# Antibody Fv variants against human C2orf76

The target is the human UPF0538 protein C2orf76. Its site is a mostly helical surface bordered by strands and loops.

Target sequence: MAPGEVTITVRLIRSFEHRNFKPVVYHGVNLDQTVKEFIVFLKQDIPLRTNLPPPFRNYKYDALKIIHQAHKSKTNELVLSLEDDERLLLKEDSTLKAAGIASETEIAFFCEEDYKNYKANPISSW

Starting Fv: VH: QVQLVQSGAEVKKPGASVKVSCKAFGYSVLQSAIHWVRQAPGQGLEWVGWIRLSDGQTNYAQKFQGRVTMTRDTSISTAYMELSRLRSDDTAVYYCARPSLTQVGLAIWGQGTMVTVSS VL: DIQMTQSPSSVSASVGDRVTIACRASESNDNPLNWYQQRPGKAPQLLIYANDKLESGVPSRFSGSGSGTDFTLTINSLQPEDFATYYCQQYHSVHFTFGGGTKLEIK

A model of the two together, with the target as the first chain:
């Protein structure tokens, strides 16, 4: 593995309310690429993964957020922490390295609109 | 800027095999898939399959299953397509193509490799 | 596999005309639809990606629209360099499918 390349896990989130997610492991991820470039790569790769169920291959993912172990919320609360967006939500113009991605980092990949809607009313989305 | 350069034209007899190469310039390792697309003279574009360069996984159009093999050598940034048991209707230009780093469509195309199958 | 049907298969037009090319998918889906231009003797070039987004360097006279099963490519004020064959393309499952092509000829 070349210098600056790491293994990370991408958690695909279809629904925050129903906790509908699947992990995908990516090896050889170049940390010098931008977040925008990585998002485009994920959009190119995810549709081609035959081991993912079709609903996960075709969804409108467009945002990335670091899944941080420091939030030890109760196991029944969250697919993804709703806190600390300023630090953990990846900005497109940053490199992955500058955004804090390292080996063994887990990041969520989701629809930003879904996230905003859920964050605004996480209990009454029923 | 990424550029794809393909191997030269081939003339083959029916029943033979052909192996076409596609070398990437601009950076040494491609993370996304390389697609192979062919075009018979006067005909439209026909997708043959793809190979994912990171792990070598392939997917082929059903029409080519069992006759096509796609491989890669990441150390020289090269993808290969081999088509066996050639028939005259395999005569076509074979293109390799890939997405760019900025969009999901096939933005980068090789120059094409003419494969002629004749008795 | 999904089928992509293009219409018309060919069209004759004059410089300055507005031309619309249709592409229909056999199944509705949310996958991006792309358009390619191929000039005679050349490799295809990406023109429109994700239904309606112009590839870098593509003139604004080109536009894409549509969703579901029905997509269109529109060329406003046709120029001499636009006489080419146009292909739509989408993927479904893990396979890519091109439309049959639309040849745009000078009248």

All structures and binding effects here are computed, and none has been tested experimentally. Binder residues are marked heavy or light and numbered sequentially along each chain, without an antibody numbering scheme. Each step mutates the working design, the best variant so far.

## Heavy CDR-H2 and CDR-H3 near target Q44 and T50

With heavy Q57->E + P99->G in place, the target is predicted to be engaged far better than by the starting Fv, which cannot be placed reliably on it. Heavy E57 now grazes target T50, and heavy G99 grazes target Q44. Such faint contacts do not explain the large gain, and neither mutation can be credited alone. Both are kept.

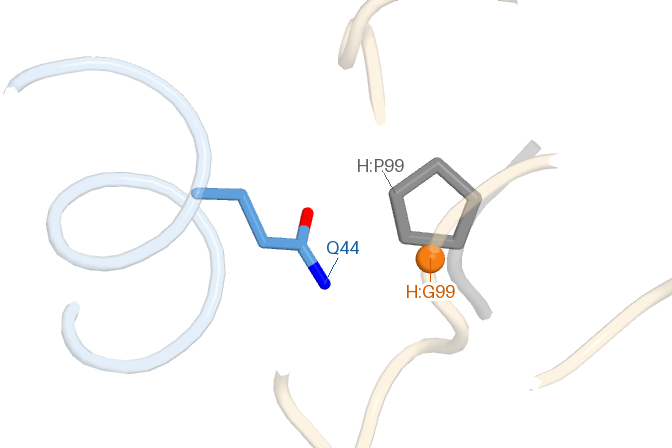
Heavy P99->G beside target Q44, with the old side chain in gray, the new in orange and target residues in blue. In every panel, a dashed line is a polar contact in that particular model; a bond that most other predictions lack is treated as absent in the text.

Following heavy Q103->S, predicted affinity increases over the working design, and serine is kept. Either residue makes a backbone hydrogen bond to target Q44. Elsewhere, heavy R52 now rests against target R49 and heavy L101 against target E37, so the smaller side chain may let the loops settle differently.

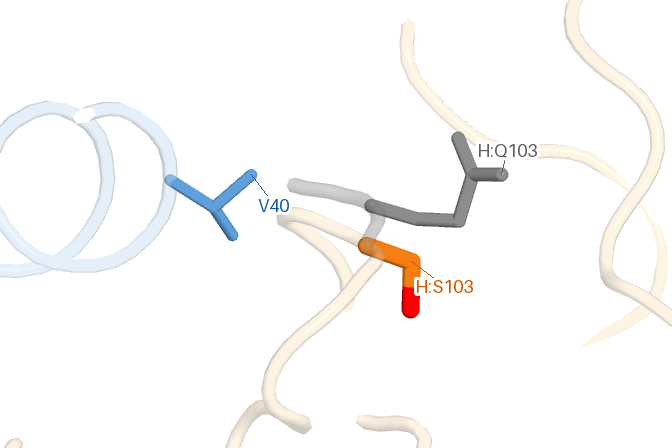
Heavy Q103->S with target V40.

## The patch around target L48

The binder carrying heavy A33->I + light Y91->R shows a slight gain in predicted affinity and becomes the working design. Isoleucine lies against target L48, which alanine hardly reaches. Light R91 retains the tyrosine's contact with target P47, adds target L48 and hydrogen-bonds to target N58. Light F96 also meets that leucine, and heavy R52 forms a salt bridge with target D45. Better burial of the leucine plausibly helps, though the mutations are not separated.

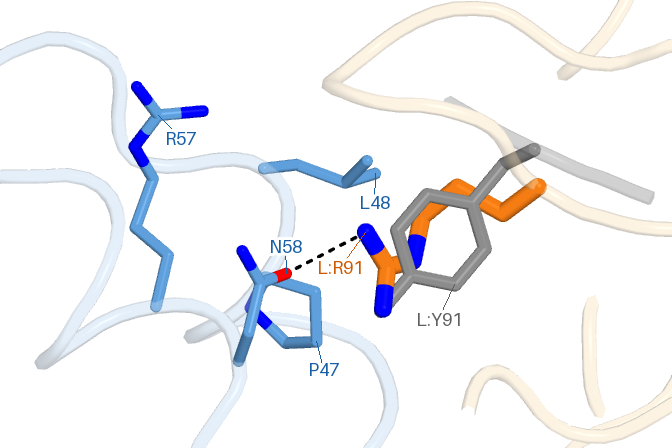
Light Y91->R with target P47, L48, R57 and N58.

For heavy I33->V + light V94->W, the computed verdict is a loss, and neither is kept. Heavy V33 still meets target L48, while light W94 retains target L48 and T50 and adds R57. CDR-H1 also gains contacts with target E5, Q33 and F41. The contacts do not account for the loss, although a shorter side chain or a bulky ring might fit less well around the leucine.

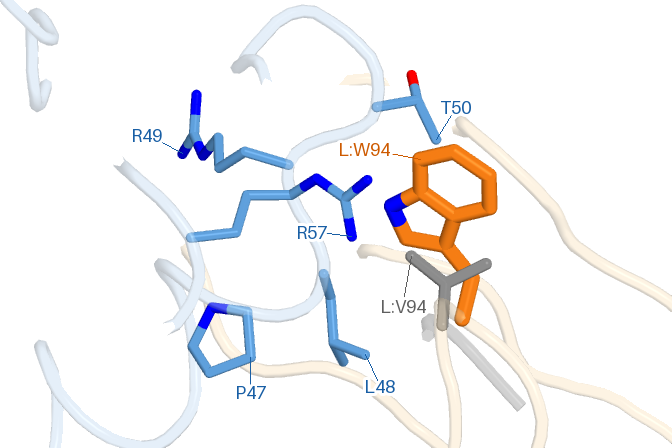
Light V94->W with target P47, L48, R49, T50 and R57.

## The helical face and its borders

Heavy Q31->T is predicted to be neutral for binding, so glutamine stays. Threonine gives up the hydrogen bond to target Q33 but remains against target F41, suggesting that this bond adds little.

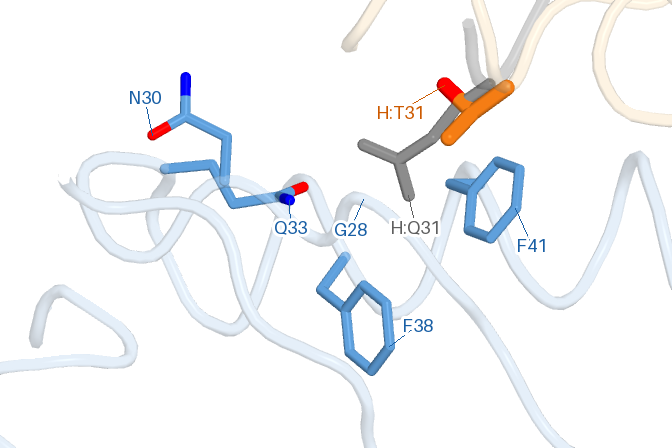
Heavy Q31->T with target G28, N30, Q33, F38 and F41.

The heavy E57->D + T102->E variant is modeled as a stronger binder than the working design and replaces it. The shorter heavy D57 loses a hydrogen bond to target T50 and only skims target L48 and T50. Heavy position 102 brushes target V40 before and after. These contacts leave the gain unexplained.

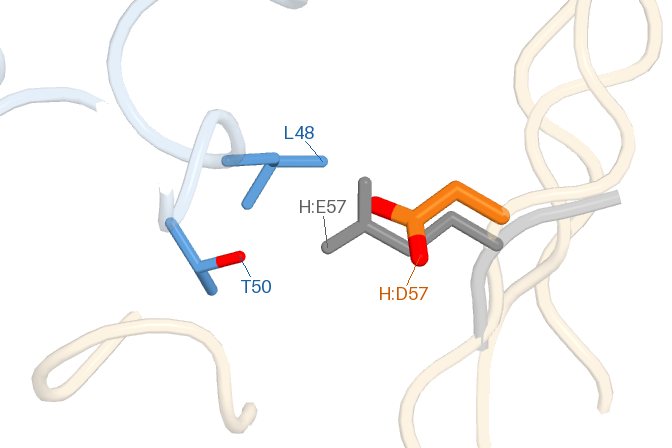
Heavy E57->D with target L48 and T50.

With light S93->G in place, the target is expected to be engaged about as well as by the working design, which keeps serine. A marginal contact with target R57 disappears and one with target P47 persists. New CDR-H1 contacts with target A2, P3 and N30 bring no evident benefit.

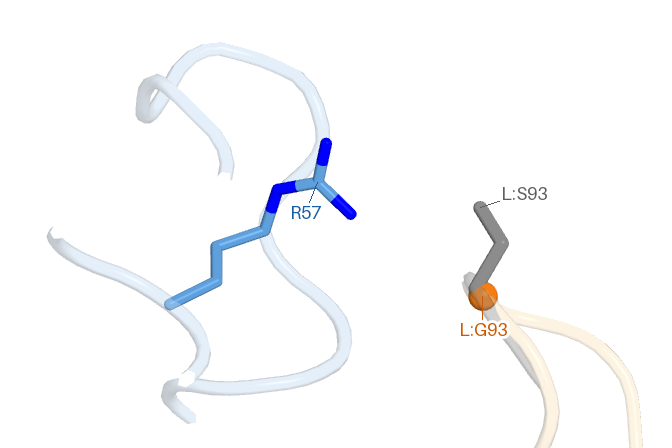
Light S93->G with target R57.

Predicted affinity is maintained following heavy V104->T, and valine stays. Both side chains sit against target Q44. They share a branched shape, which may matter more here than the added hydroxyl.

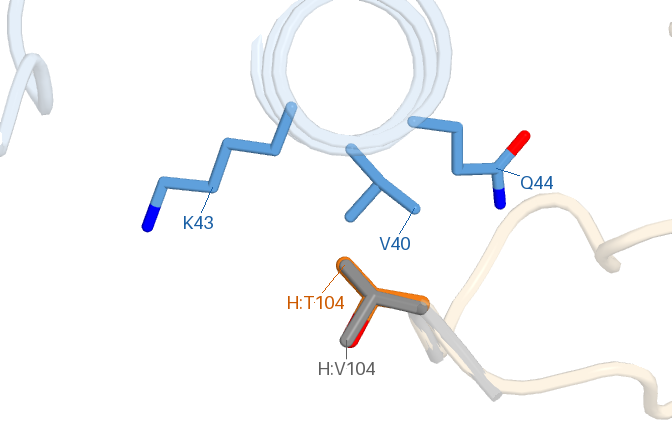
Heavy V104->T with target V40, K43 and Q44.

## Heavy loops near target N30, Q44 and T50

The binder carrying heavy Q31->N + S103->N shows essentially no change in predicted affinity and is set aside. Heavy N31 preserves the hydrogen bond to target Q33 and the contact with target F41, but loses glutamine's bond to the target N30 backbone. Heavy S28 and L30 gain contacts nearby. Heavy N103 keeps the backbone bond to target Q44, as expected of an interaction that needs no particular side chain.

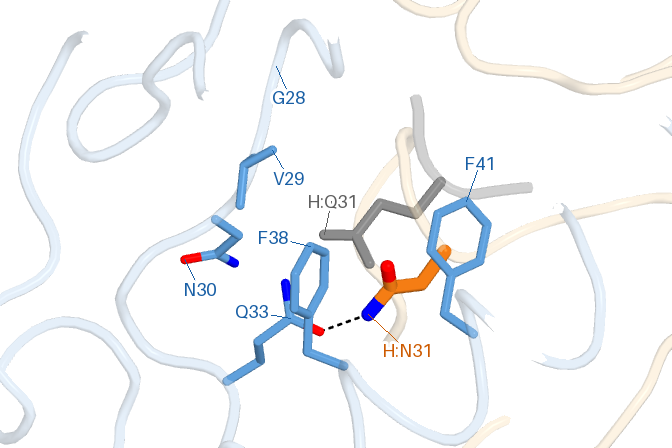
Heavy Q31->N with target G28, V29, N30, Q33, F38 and F41.

For heavy S28->N + G99->P, the computed verdict is neutral, and neither is adopted. Asparagine makes fuller contact with target N30, as proline does with target Q44, while heavy Q31 loses its bond to the target N30 backbone. The tolerated return of proline suggests that glycine is not essential in this background.

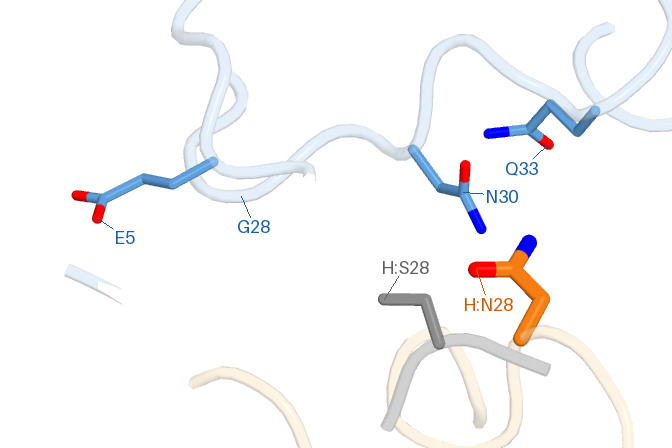
Heavy S28->N with target E5, G28, N30 and Q33.

Introduced into the working design, heavy N59->Q is a neutral change for predicted binding and is not kept. Either amide only grazes target T50. Heavy S28 gains a hydrogen bond to target E5 as heavy Q31 loses its bond to the target N30 backbone, possibly an even trade.

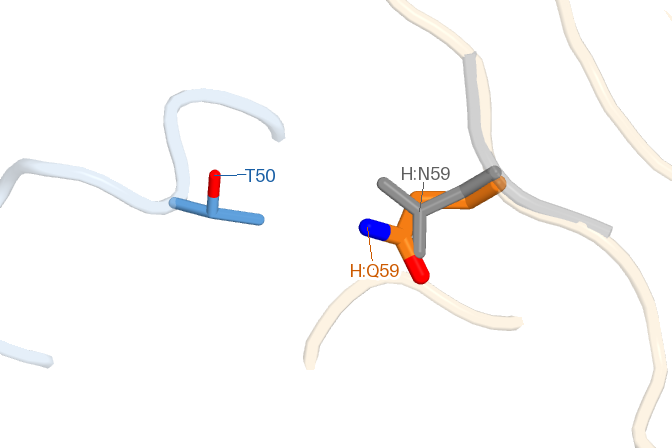
Heavy N59->Q with target T50.

The heavy S28->N + E102->L variant is modeled as an equivalent binder, so the working design stands. Heavy N28 trades a faint contact with target N30 for a hydrogen bond to target Q33, and heavy Q31 again loses its bond to the target backbone. Leucine leans on target K36, whereas glutamate only brushes target V40.

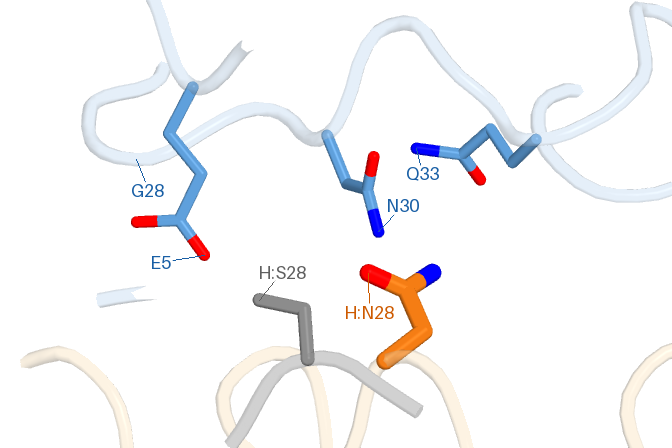
Heavy S28->N beside target E5, G28, N30 and Q33.

## CDR-H3 along target K36 to Q44

With heavy S100->G in place, the target is predicted to be engaged better, and this step is carried forward. The backbone hydrogen bond to target Q44 remains. Heavy E102 now lies against target K36 and forms a salt bridge with it, and heavy S28 hydrogen-bonds to target N30. Glycine's small size and backbone freedom may help the loop fit along the helix.

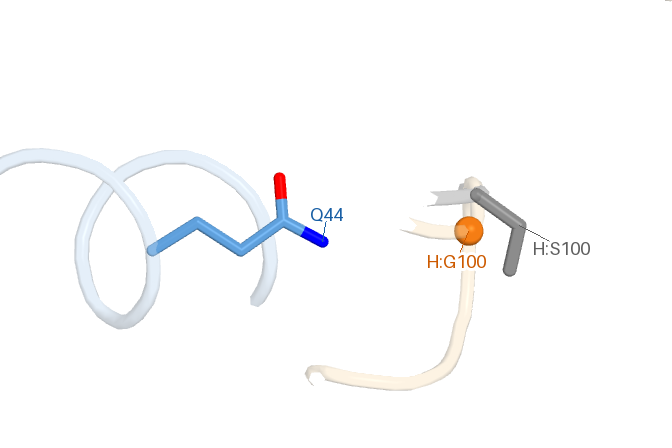
Heavy S100->G with target Q44.

Following heavy E102->R + light V94->I, predicted affinity is maintained, and neither is kept. Glutamate pairs with target K36 while sitting near the like charge of target E37. Arginine reverses this arrangement, so either charge probably meets both attraction and repulsion. Light I94 covers target L48 and T50 as valine does, and heavy S28 loses its bond to target N30.

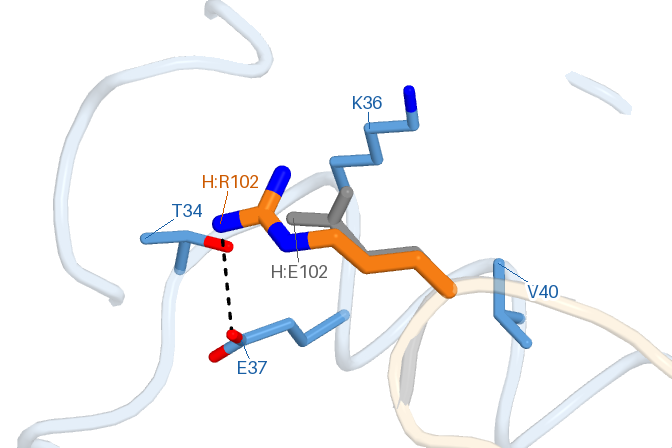
Heavy E102->R with target T34, K36, E37 and V40.

## CDR-H1 over target Q33 and F41

The binder carrying heavy Q31->M + L101->P shows no appreciable change in computed affinity and is not adopted. Methionine exchanges hydrogen bonds to target N30 and Q33 for nonpolar contacts with target V29 and F38, retaining F41. Proline meets target E37 more fully than leucine does. Heavy Y27, S28 and I33 lose interactions with target E37, N30 and D45 respectively, which may offset the added packing.

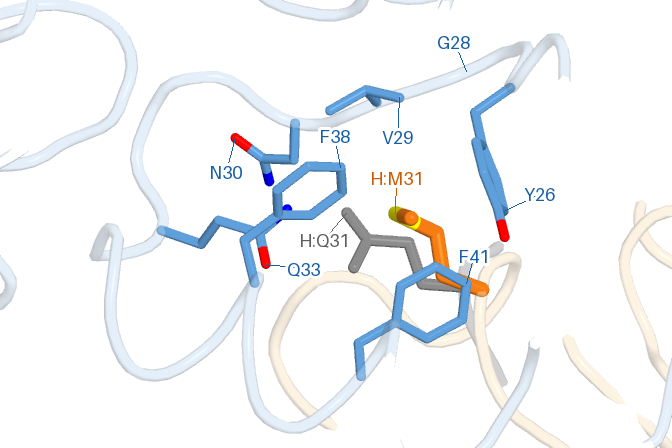
Heavy Q31->M with target V29, N30, Q33, F38 and F41.

For heavy Y27->Q + Q31->T, the computed verdict is neutral, and the working design is unchanged. Heavy Q27 merely skims target N30, giving up tyrosine's contact with target Q33 and hydrogen bond to target E37. Heavy T31 retains only target F41, and heavy S28 loses its bond to target N30. This polar network appears largely dispensable.

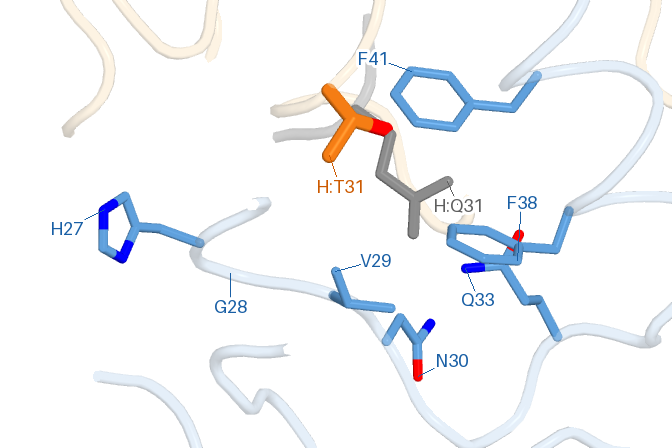
Heavy Q31->T with target V29, N30, Q33, F38 and F41.

## The whole interface

The best design overall carries heavy A33->I + Q57->D + P99->G + S100->G + T102->E + Q103->S, together with light Y91->R. It is predicted to bind far better than the start, with a confidently modeled interface.

Final Fv: VH: QVQLVQSGAEVKKPGASVKVSCKAFGYSVLQSIIHWVRQAPGQGLEWVGWIRLSDGDTNYAQKFQGRVTMTRDTSISTAYMELSRLRSDDTAVYYCARGGLESVGLAIWGQGTMVTVSS VL: DIQMTQSPSSVSASVGDRVTIACRASESNDNPLNWYQQRPGKAPQLLIYANDKLESGVPSRFSGSGSGTDFTLTINSLQPEDFATYYCQQRHSVHFTFGGGTKLEIK

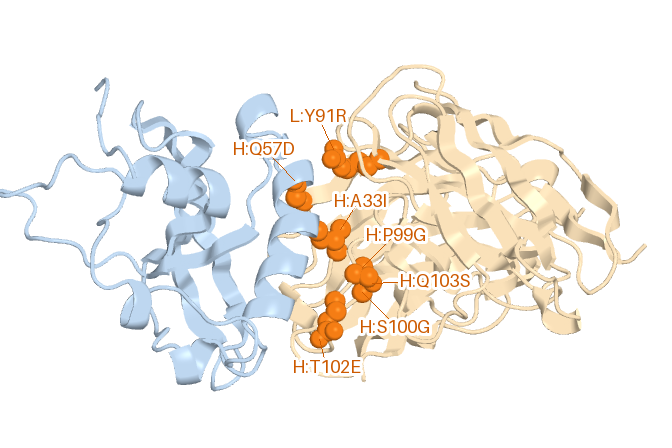
The final complex, with the target in pale blue, the binder in pale orange and side chains that differ from the start as orange spheres.

The predictions favor a hydrophobic surround for target L48, built from heavy I33 and W50 and light V94 and F96. Beside it, light R91 rests on target P47 and heavy R52 pairs with target D45. At target Q44, they favor backbone hydrogen bonds from compact residues, glycine at heavy 100 and serine or perhaps asparagine at heavy 103, with valine or threonine at heavy 104.

Heavy 31 accepts varied side chains, all of which reach target F41, and heavy 102 appears to accept either charge beside target K36 and E37. The combination to avoid is a smaller residue at heavy 33 with a bulky aromatic at light 94. Extra contacts along the CDR-H1 edge are, by themselves, a poor guide to predicted affinity.